The target is a bacterial transcriptional regulator of the Rrf2 family. The site is a mostly helical surface on which aromatic and aliphatic side chains lie among charged and polar ones.

Target sequence: MKMSKKCQYALKAVFELAWRNTGRPVKTHSIANAQLMSPRFTEIILNELKHGGYVESRRGNSGGYLLAKDPANLTVREVIEYIQGPISLVPEAAEGVPNAAFLGNEAFKDLWEQVNKAVCEVCDGRTFADLVQFERAVRDNAAVNYCI

The binder is a helical miniprotein of 94 residues, with this starting sequence: MTIAEQVADAKGDASPPEAEQLSFMLMMYHFDGSAAERHYERRLAADPGLADDPEYRRARAQAPREFAQRRRLLARDIRRYIRQVRANKRRRGQ

The predicted pose of the binder on its target:
Amino acid sequence: MKMSKKCQYALKAVFELAWRNTGRPVKTHSIANAQLMSPRFTEIILNELKHGGYVESRRGNSGGYLLAKDPANLTVREVIEYIQGPISLVPEAAEGVPNAAFLGNEAFKDLWEQVNKAVCEVCDGRTFADLVQFERAVRDNAAVNYCI
Amino acid sequence: MTIAEQVADAKGDASPPEAEQLSFMLMMYHFDGSAAERHYERRLAADPGLADDPEYRRARAQAPREFAQRRRLLARDIRRYIRQVRANKRRRGQ
């Protein structure tokens, strides 16, 4: 799997909403500023995520976006696969040479399938609640270590 | 000439950061909407009552139009950026 910039925008946008998780809508510019992303492309990504059922939009002056799902039920894998399709690190036939008879082809195919499986398992095993919990723990530990 | 062909042609003039930006914009342009439609179907299968939910109905019906409008706006942005890429190359190219 190649992690596109588009997918990074999506993961960062969902993470920001999960981090705040106040039940109140968050403005696109706030999400974009917090995650150092372009507001225009952040809005595009949020709109795509809305149609996937991952975020909701609210209209009006106090509008914006919020998560449509509990962060504990929202995996990293499902967001990646909605945005860029199934996770696949297996190369499409070696650069336009689909000859299964070439030496090593089956060995490399098996290698990349195992790598792909490991990536999928990691992405399935992480929810956005898990990511937020990890980040909070790191920040809380840093704050405690700095206090007298 | 399609947007994809215009991007491919422009990449010959692009610096590495510019080529990456063109790829990013093209990927944003090519979201095909079928993933969204599959998710609407999955939600409906899991909760048939959504068929009568006005919010669900409106959002699903509007999705294709919203994606088409976004594609048009992104196409304009991509063409503008290609002009910038070529102008930048002229400044570099002697």

Every structure and outcome described here comes from computational prediction, and none from measurement. Each step makes one or two swaps in the binder and is compared with the parent sequence, meaning the best design up to that point.

## Step 1: p.Arg70Leu

Arg70, in the binder's fifth helix, lies against target Ile44 and forms a salt bridge with target Glu48. With leucine in its place, predicted binding is improved, and the swap is carried forward.

The binder shifts on the site, and Leu70 rests on target Glu43, Ile44 and Asn47. A compact nonpolar side chain probably covers this stretch of helix better than a long, charged one.

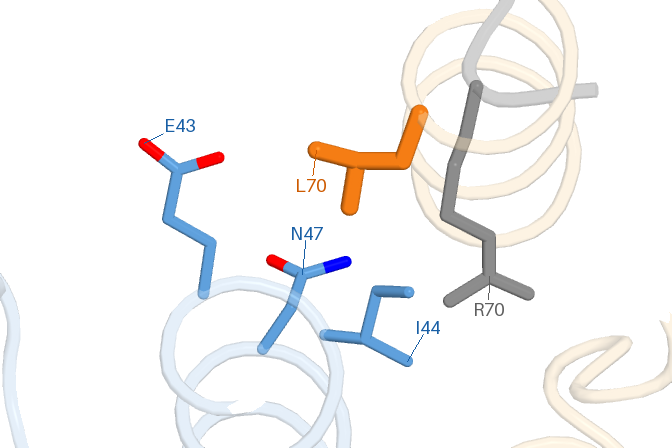
The p.Arg70Leu swap, with the old binder overlaid on the new pose, the old side chain gray, the new one orange and target Glu43, Ile44 and Asn47 blue. Here and below, any dashes link polar atoms that lie close in one sampled model; some don't hold up in repeat predictions, and the text doesn't count them.

## Step 2: p.Arg38Leu and p.Leu73Phe

Binder Arg38, in the third helix, donates hydrogen bonds to the backbone of target Tyr82 and Ile83, while Leu73, in the fifth, leans on target Arg40. The double swap is inferior by the score, so the parent sequence stands.

Phe73 still meets Arg40, but Leu38 finds no lasting partner. A leucine side chain cannot form hydrogen bonds, which is a plausible cause, although the two swaps are not separated.

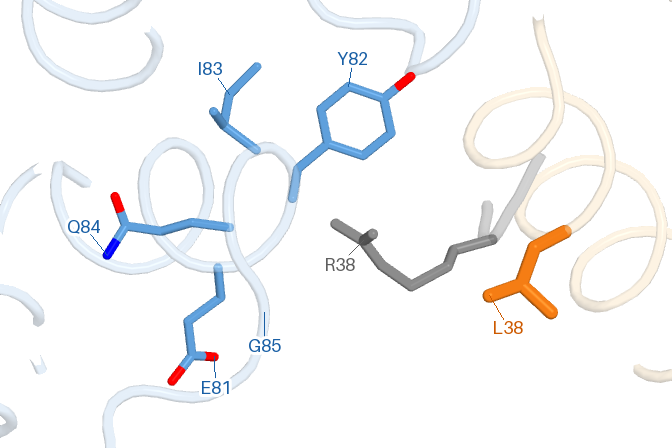
The p.Arg38Leu swap beside the target segment from Glu81 to Gly85.

## Step 3: p.Met28Leu and p.Leu73Tyr

Met28, in the binder's second helix, touches target Phe41, and Leu73 again starts against target Arg40. Predicted binding is greatly reduced, and both swaps are dropped.

Each new residue keeps the old partner, so the contacts do not explain the loss. Branched leucine may fit less well than flexible methionine, or tyrosine may be too bulky.

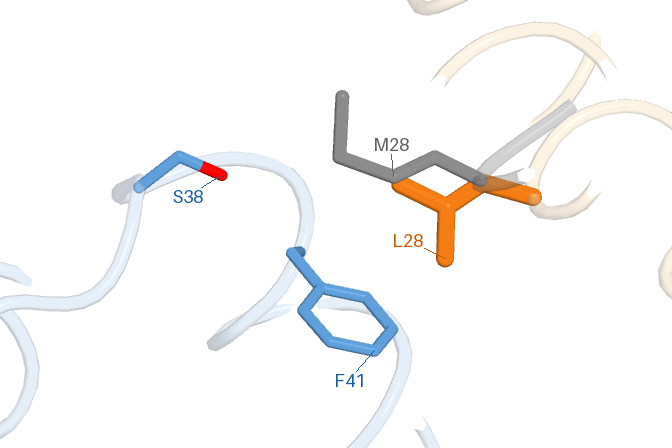
The p.Met28Leu swap with target Ser38 and Phe41.

## Step 4: p.Phe24Thr and p.Ala59Gln

Binder Phe24, in the second helix, sits against target Tyr9, and Ala59, in the fifth, only grazes target His51. This pair is computed to be favorable and enters the parent sequence.

Thr24 contacts target Lys5 and Phe41, while Gln59 remains marginal. Binder Glu20 gains a salt bridge to Lys5, and binder Met28 reaches target Tyr9 and Ile44, though a few contacts lapse elsewhere. The smaller residue at position 24 may let its neighbors settle closer, but this step alone cannot assign the credit.

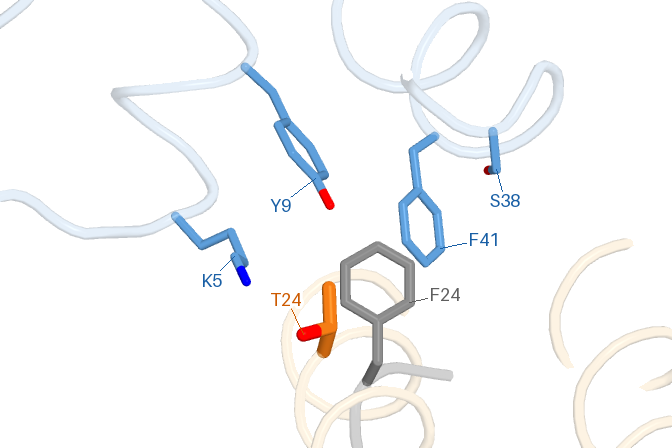
The p.Phe24Thr swap among target Lys5, Tyr9, Ser38 and Phe41.

## Step 5: p.Glu66Gly

From the binder's fifth helix, Glu66 makes a salt bridge to target Lys50 and a hydrogen bond to target His51. The glycine variant is far inferior by the score and is set aside.

Only a glancing contact with His51 survives at this position, and the binder moves, losing the bridge between its Glu20 and target Lys5. Removing the carboxylate probably releases a polar anchor, and glycine may also loosen the helix.

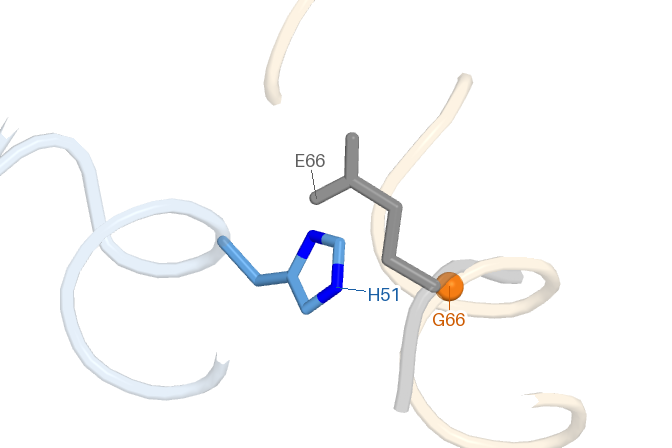
The p.Glu66Gly swap near target His51, with the old binder overlaid on the new pose.

## Step 6: p.Met27Asp

Binder Met27, in the second helix, lies along target Lys5 and Lys6. Aspartate leaves predicted binding essentially unchanged, and the parent sequence keeps methionine.

Asp27 merely brushes Lys5 and forms no salt bridge, despite the complementary charge. Since giving up the methionine contacts costs so little, they appear to be peripheral.

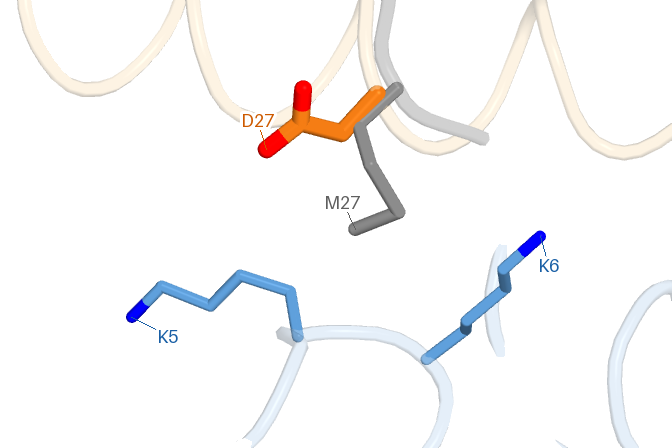
The p.Met27Asp swap with target Lys5 and Lys6.

## Step 7: p.Leu74Ile

Leu74, in the binder's fifth helix, contacts target Arg40. The swap to its isomer is computed to be unfavorable and is not kept.

Ile74 meets target Ile44 instead. In the second helix, binder Glu20, Thr24 and Met28 lose target Lys5, Phe41 and Tyr9, respectively. Branching nearer the backbone may alter how the helices sit together, even with side-chain volume conserved.

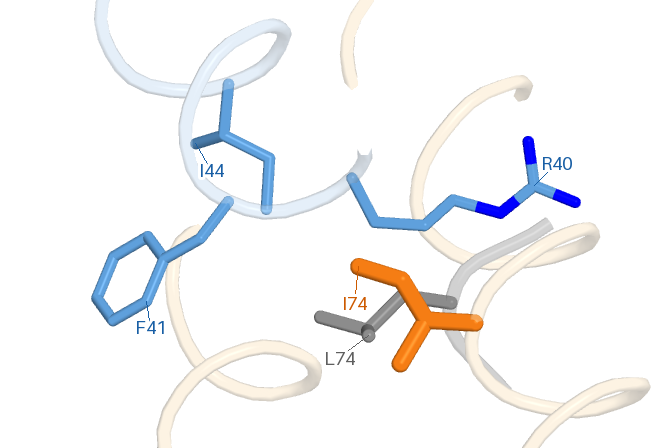
The p.Leu74Ile swap with target Arg40, Phe41 and Ile44.

## Step 8: p.Leu70Arg

Binder Leu70 covers target Glu43, Ile44 and Asn47, and this swap restores the starting arginine. Predicted binding is sharply reduced, so leucine stays.

Arg70 touches the same residues and even adds a salt bridge to Glu43, but binder Glu20 parts from target Lys5 and binder Met28 from target Ile45. Together with step 1, this suggests that an ion pair here does not repay the cost of fitting a large, hydrated group into the interface.

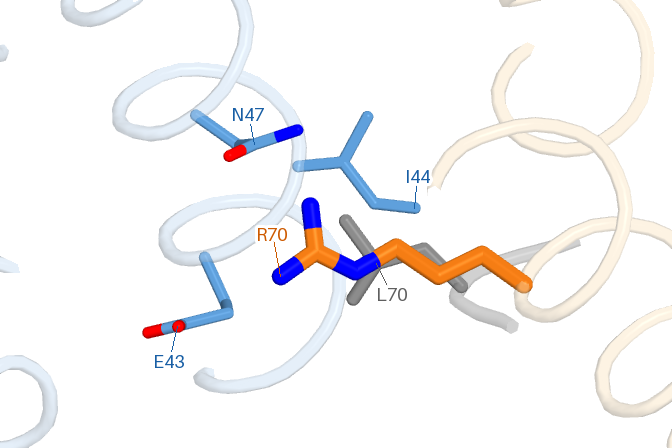
The p.Leu70Arg swap against target Glu43, Ile44 and Asn47.

## Step 9: p.Glu66Asp and p.Arg76Lys

Both swaps fall in the binder's fifth helix, where Glu66 engages target Lys50 and His51 and Arg76 has no persistent contact. By the score, the variant is about level with the parent sequence, which is retained.

Asp66 preserves both the salt bridge and the hydrogen bond, and Lys76 stays clear of the target. Set beside the glycine result, this implies that the carboxylate at position 66 matters more than the length of its tether.

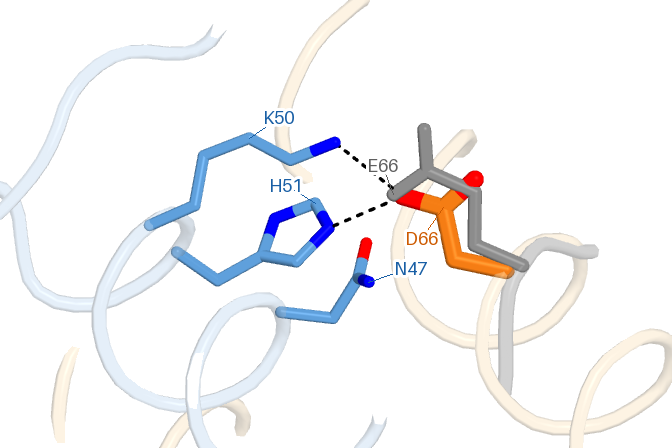
The p.Glu66Asp swap with target Asn47, Lys50 and His51.

## Step 10: p.Met25Arg and p.Leu74Phe

Binder Met25, in the second helix, rests on target Phe41, and Leu74 on target Arg40. The combination is computed to be strongly unfavorable and is discarded.

Arg25 makes no stable contact. Phe74 spans target Arg40 and Ile44, but binder Leu70 loses target Glu43 and Asn47. The ring may crowd that leucine, or the charge at position 25 may deprive Phe41 of nonpolar cover; either swap could be responsible.

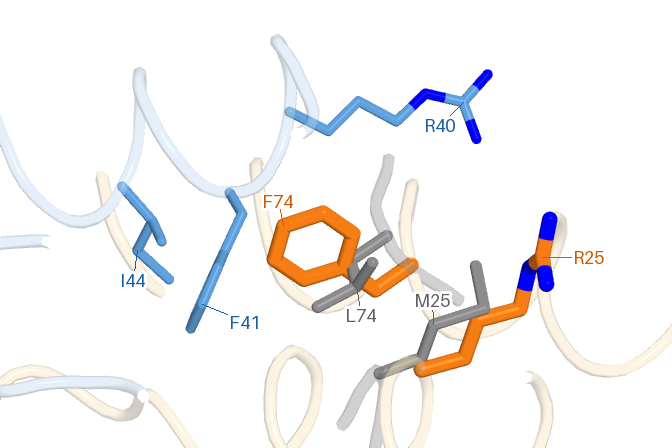
The p.Leu74Phe and p.Met25Arg swaps around target Arg40, Phe41 and Ile44.

## Step 11: p.Glu20Asp and p.Leu73Ser

Binder Glu20, in the second helix, pairs with target Lys5, while Leu73 lies against target Arg40. With both side chains shortened, predicted binding is reduced, and neither swap is adopted.

Asp20 loses the salt bridge, and Ser73 trades packing for a hydrogen bond to Arg40. Aspartate may lack the reach needed here, and the arginine's aliphatic stem may prefer a nonpolar neighbor, but the two effects cannot be told apart.

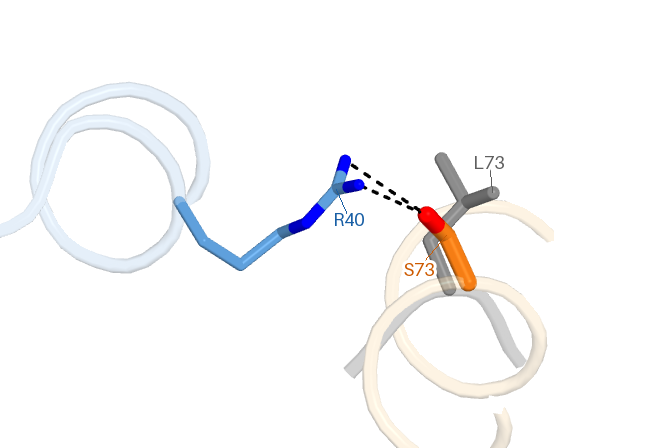
The p.Leu73Ser swap beside target Arg40.

## Step 12: p.Thr24Phe

Binder Thr24 touches target Lys5 and Phe41, and here it reverts to phenylalanine while Gln59 stays. The result is inferior by the score, leaving threonine in the parent sequence.

Phe24 keeps both partners and adds target Tyr9, which binder Met28 loses. The ring may therefore compete with methionine for that surface. By isolating position 24, this swap supports a contribution from threonine in step 4.

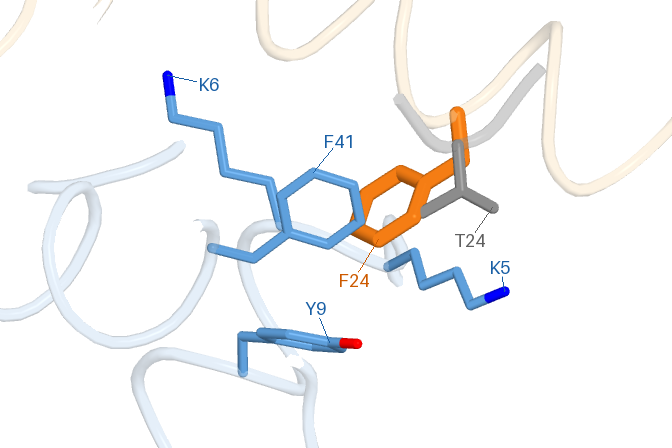
The p.Thr24Phe swap among target Lys5, Lys6, Tyr9 and Phe41.

## Step 13: p.Asp32Ala

Asp32, in the loop between the binder's second and third helices, has no regular partner on the target. The alanine variant is superior by the score and becomes the parent sequence.

Ala32 itself only skims target Ile44 and Glu48. However, the backbone of binder Gly33 gains a hydrogen bond to Glu48, and binder Met28 and Phe31 reach target Lys6 and Ile83, respectively. Removing a negative charge probably relieves repulsion from Glu48 and lets the loop approach.

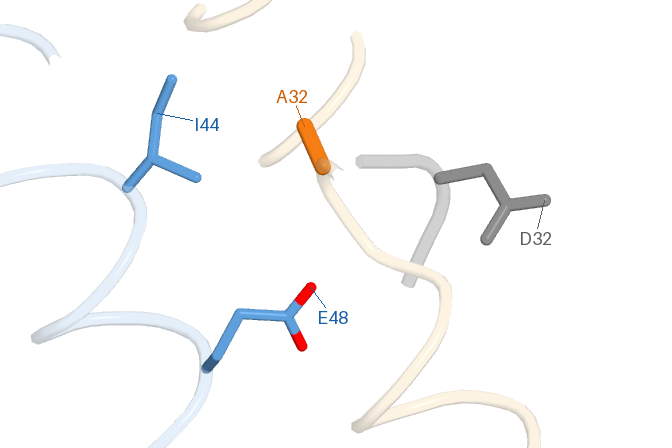
The p.Asp32Ala swap near target Ile44 and Glu48.

## Step 14: p.Ala35Ser

Ala35, early in the binder's third helix, nestles against target Tyr82 and Ile83. Serine is computed to be roughly neutral and is not carried forward.

Ser35 forms hydrogen bonds to the backbone of both residues, and its own backbone bonds to target Glu48. These bonds may only compensate for those that the polar groups give up with water.

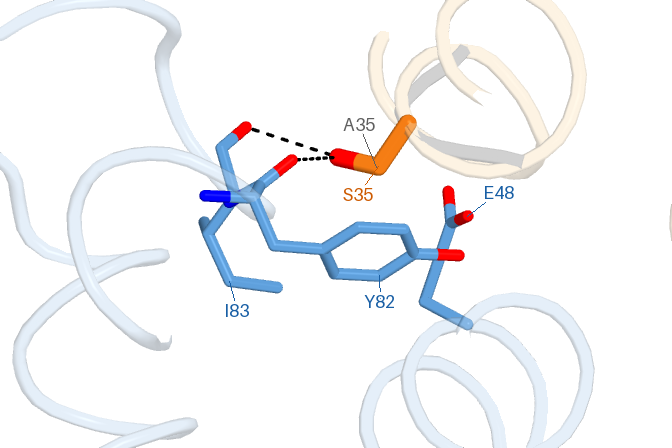
The p.Ala35Ser swap with target Glu48, Tyr82 and Ile83.

## Step 15: p.Met27Tyr

In the current parent sequence, binder Met27 touches target Lys6. Predicted binding is about unchanged with tyrosine, so methionine remains.

Tyr27 lies along both target Lys5 and Lys6, while binder Thr24 loses a contact with target Tyr9. Tolerance of both a small acid and a large aromatic ring suggests an exposed position at the rim.

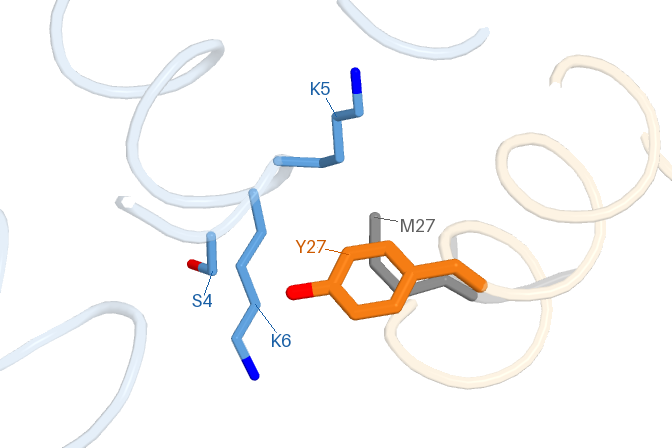
The p.Met27Tyr swap with target Ser4, Lys5 and Lys6.

## Step 16: p.His39Leu

His39, in the binder's third helix, fits against target Gly52 and Tyr82. Leucine is far inferior by the score and is rejected.

The variant cannot be placed on the target with confidence, so its contacts offer no explanation. Possibly a flat, polar ring suits the surface beside a glycine better than a branched aliphatic group does.

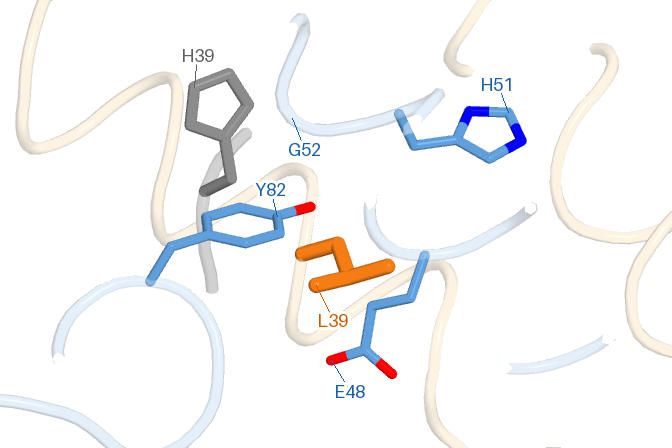
The p.His39Leu swap with target Glu48, His51, Gly52 and Tyr82.

## The resulting design

The best design is that of step 13, which carries p.Phe24Thr, p.Asp32Ala, p.Ala59Gln and p.Arg70Leu. Its predicted binding is greatly improved over the start, and its interface is modelled with confidence.

Final sequence: MTIAEQVADAKGDASPPEAEQLSTMLMMYHFAGSAAERHYERRLAADPGLADDPEYRRQRAQAPREFAQLRRLLARDIRRYIRQVRANKRRRGQ

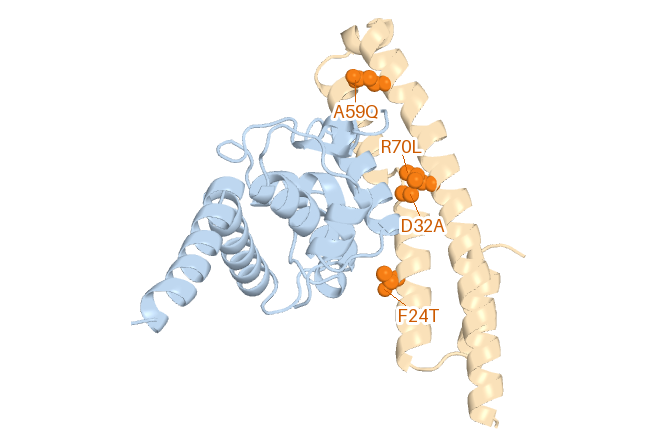
The whole final complex, with the target pale blue, the binder pale orange and side chains that differ from the start as orange spheres.

## What the target wants from a binder

The predictions favor nonpolar cover for target Phe41, Ile44 and Ile45, supplied by binder Met25, Met28, Phe31 and Leu70. Fit seems to count for more than added contacts: leucine is preferred to arginine at binder position 70, leucine to isoleucine at 74, and threonine to phenylalanine at 24.

Around this core, they favor a carboxylate at binder position 66 for target Lys50 and His51, histidine at 39, and a small, uncharged residue at 32, where the neighboring backbone bonds to target Glu48. Binder Glu20, Met25, Met28, Arg38 and Leu73 are worth keeping, although the evidence comes only from paired swaps. Position 27 is permissive, and 35 accepts alanine or serine.

The clearest choices to avoid in the binder, on these predictions, are glycine at 66, arginine at 70 and leucine at 39, followed by an acidic residue in the loop facing target Glu48.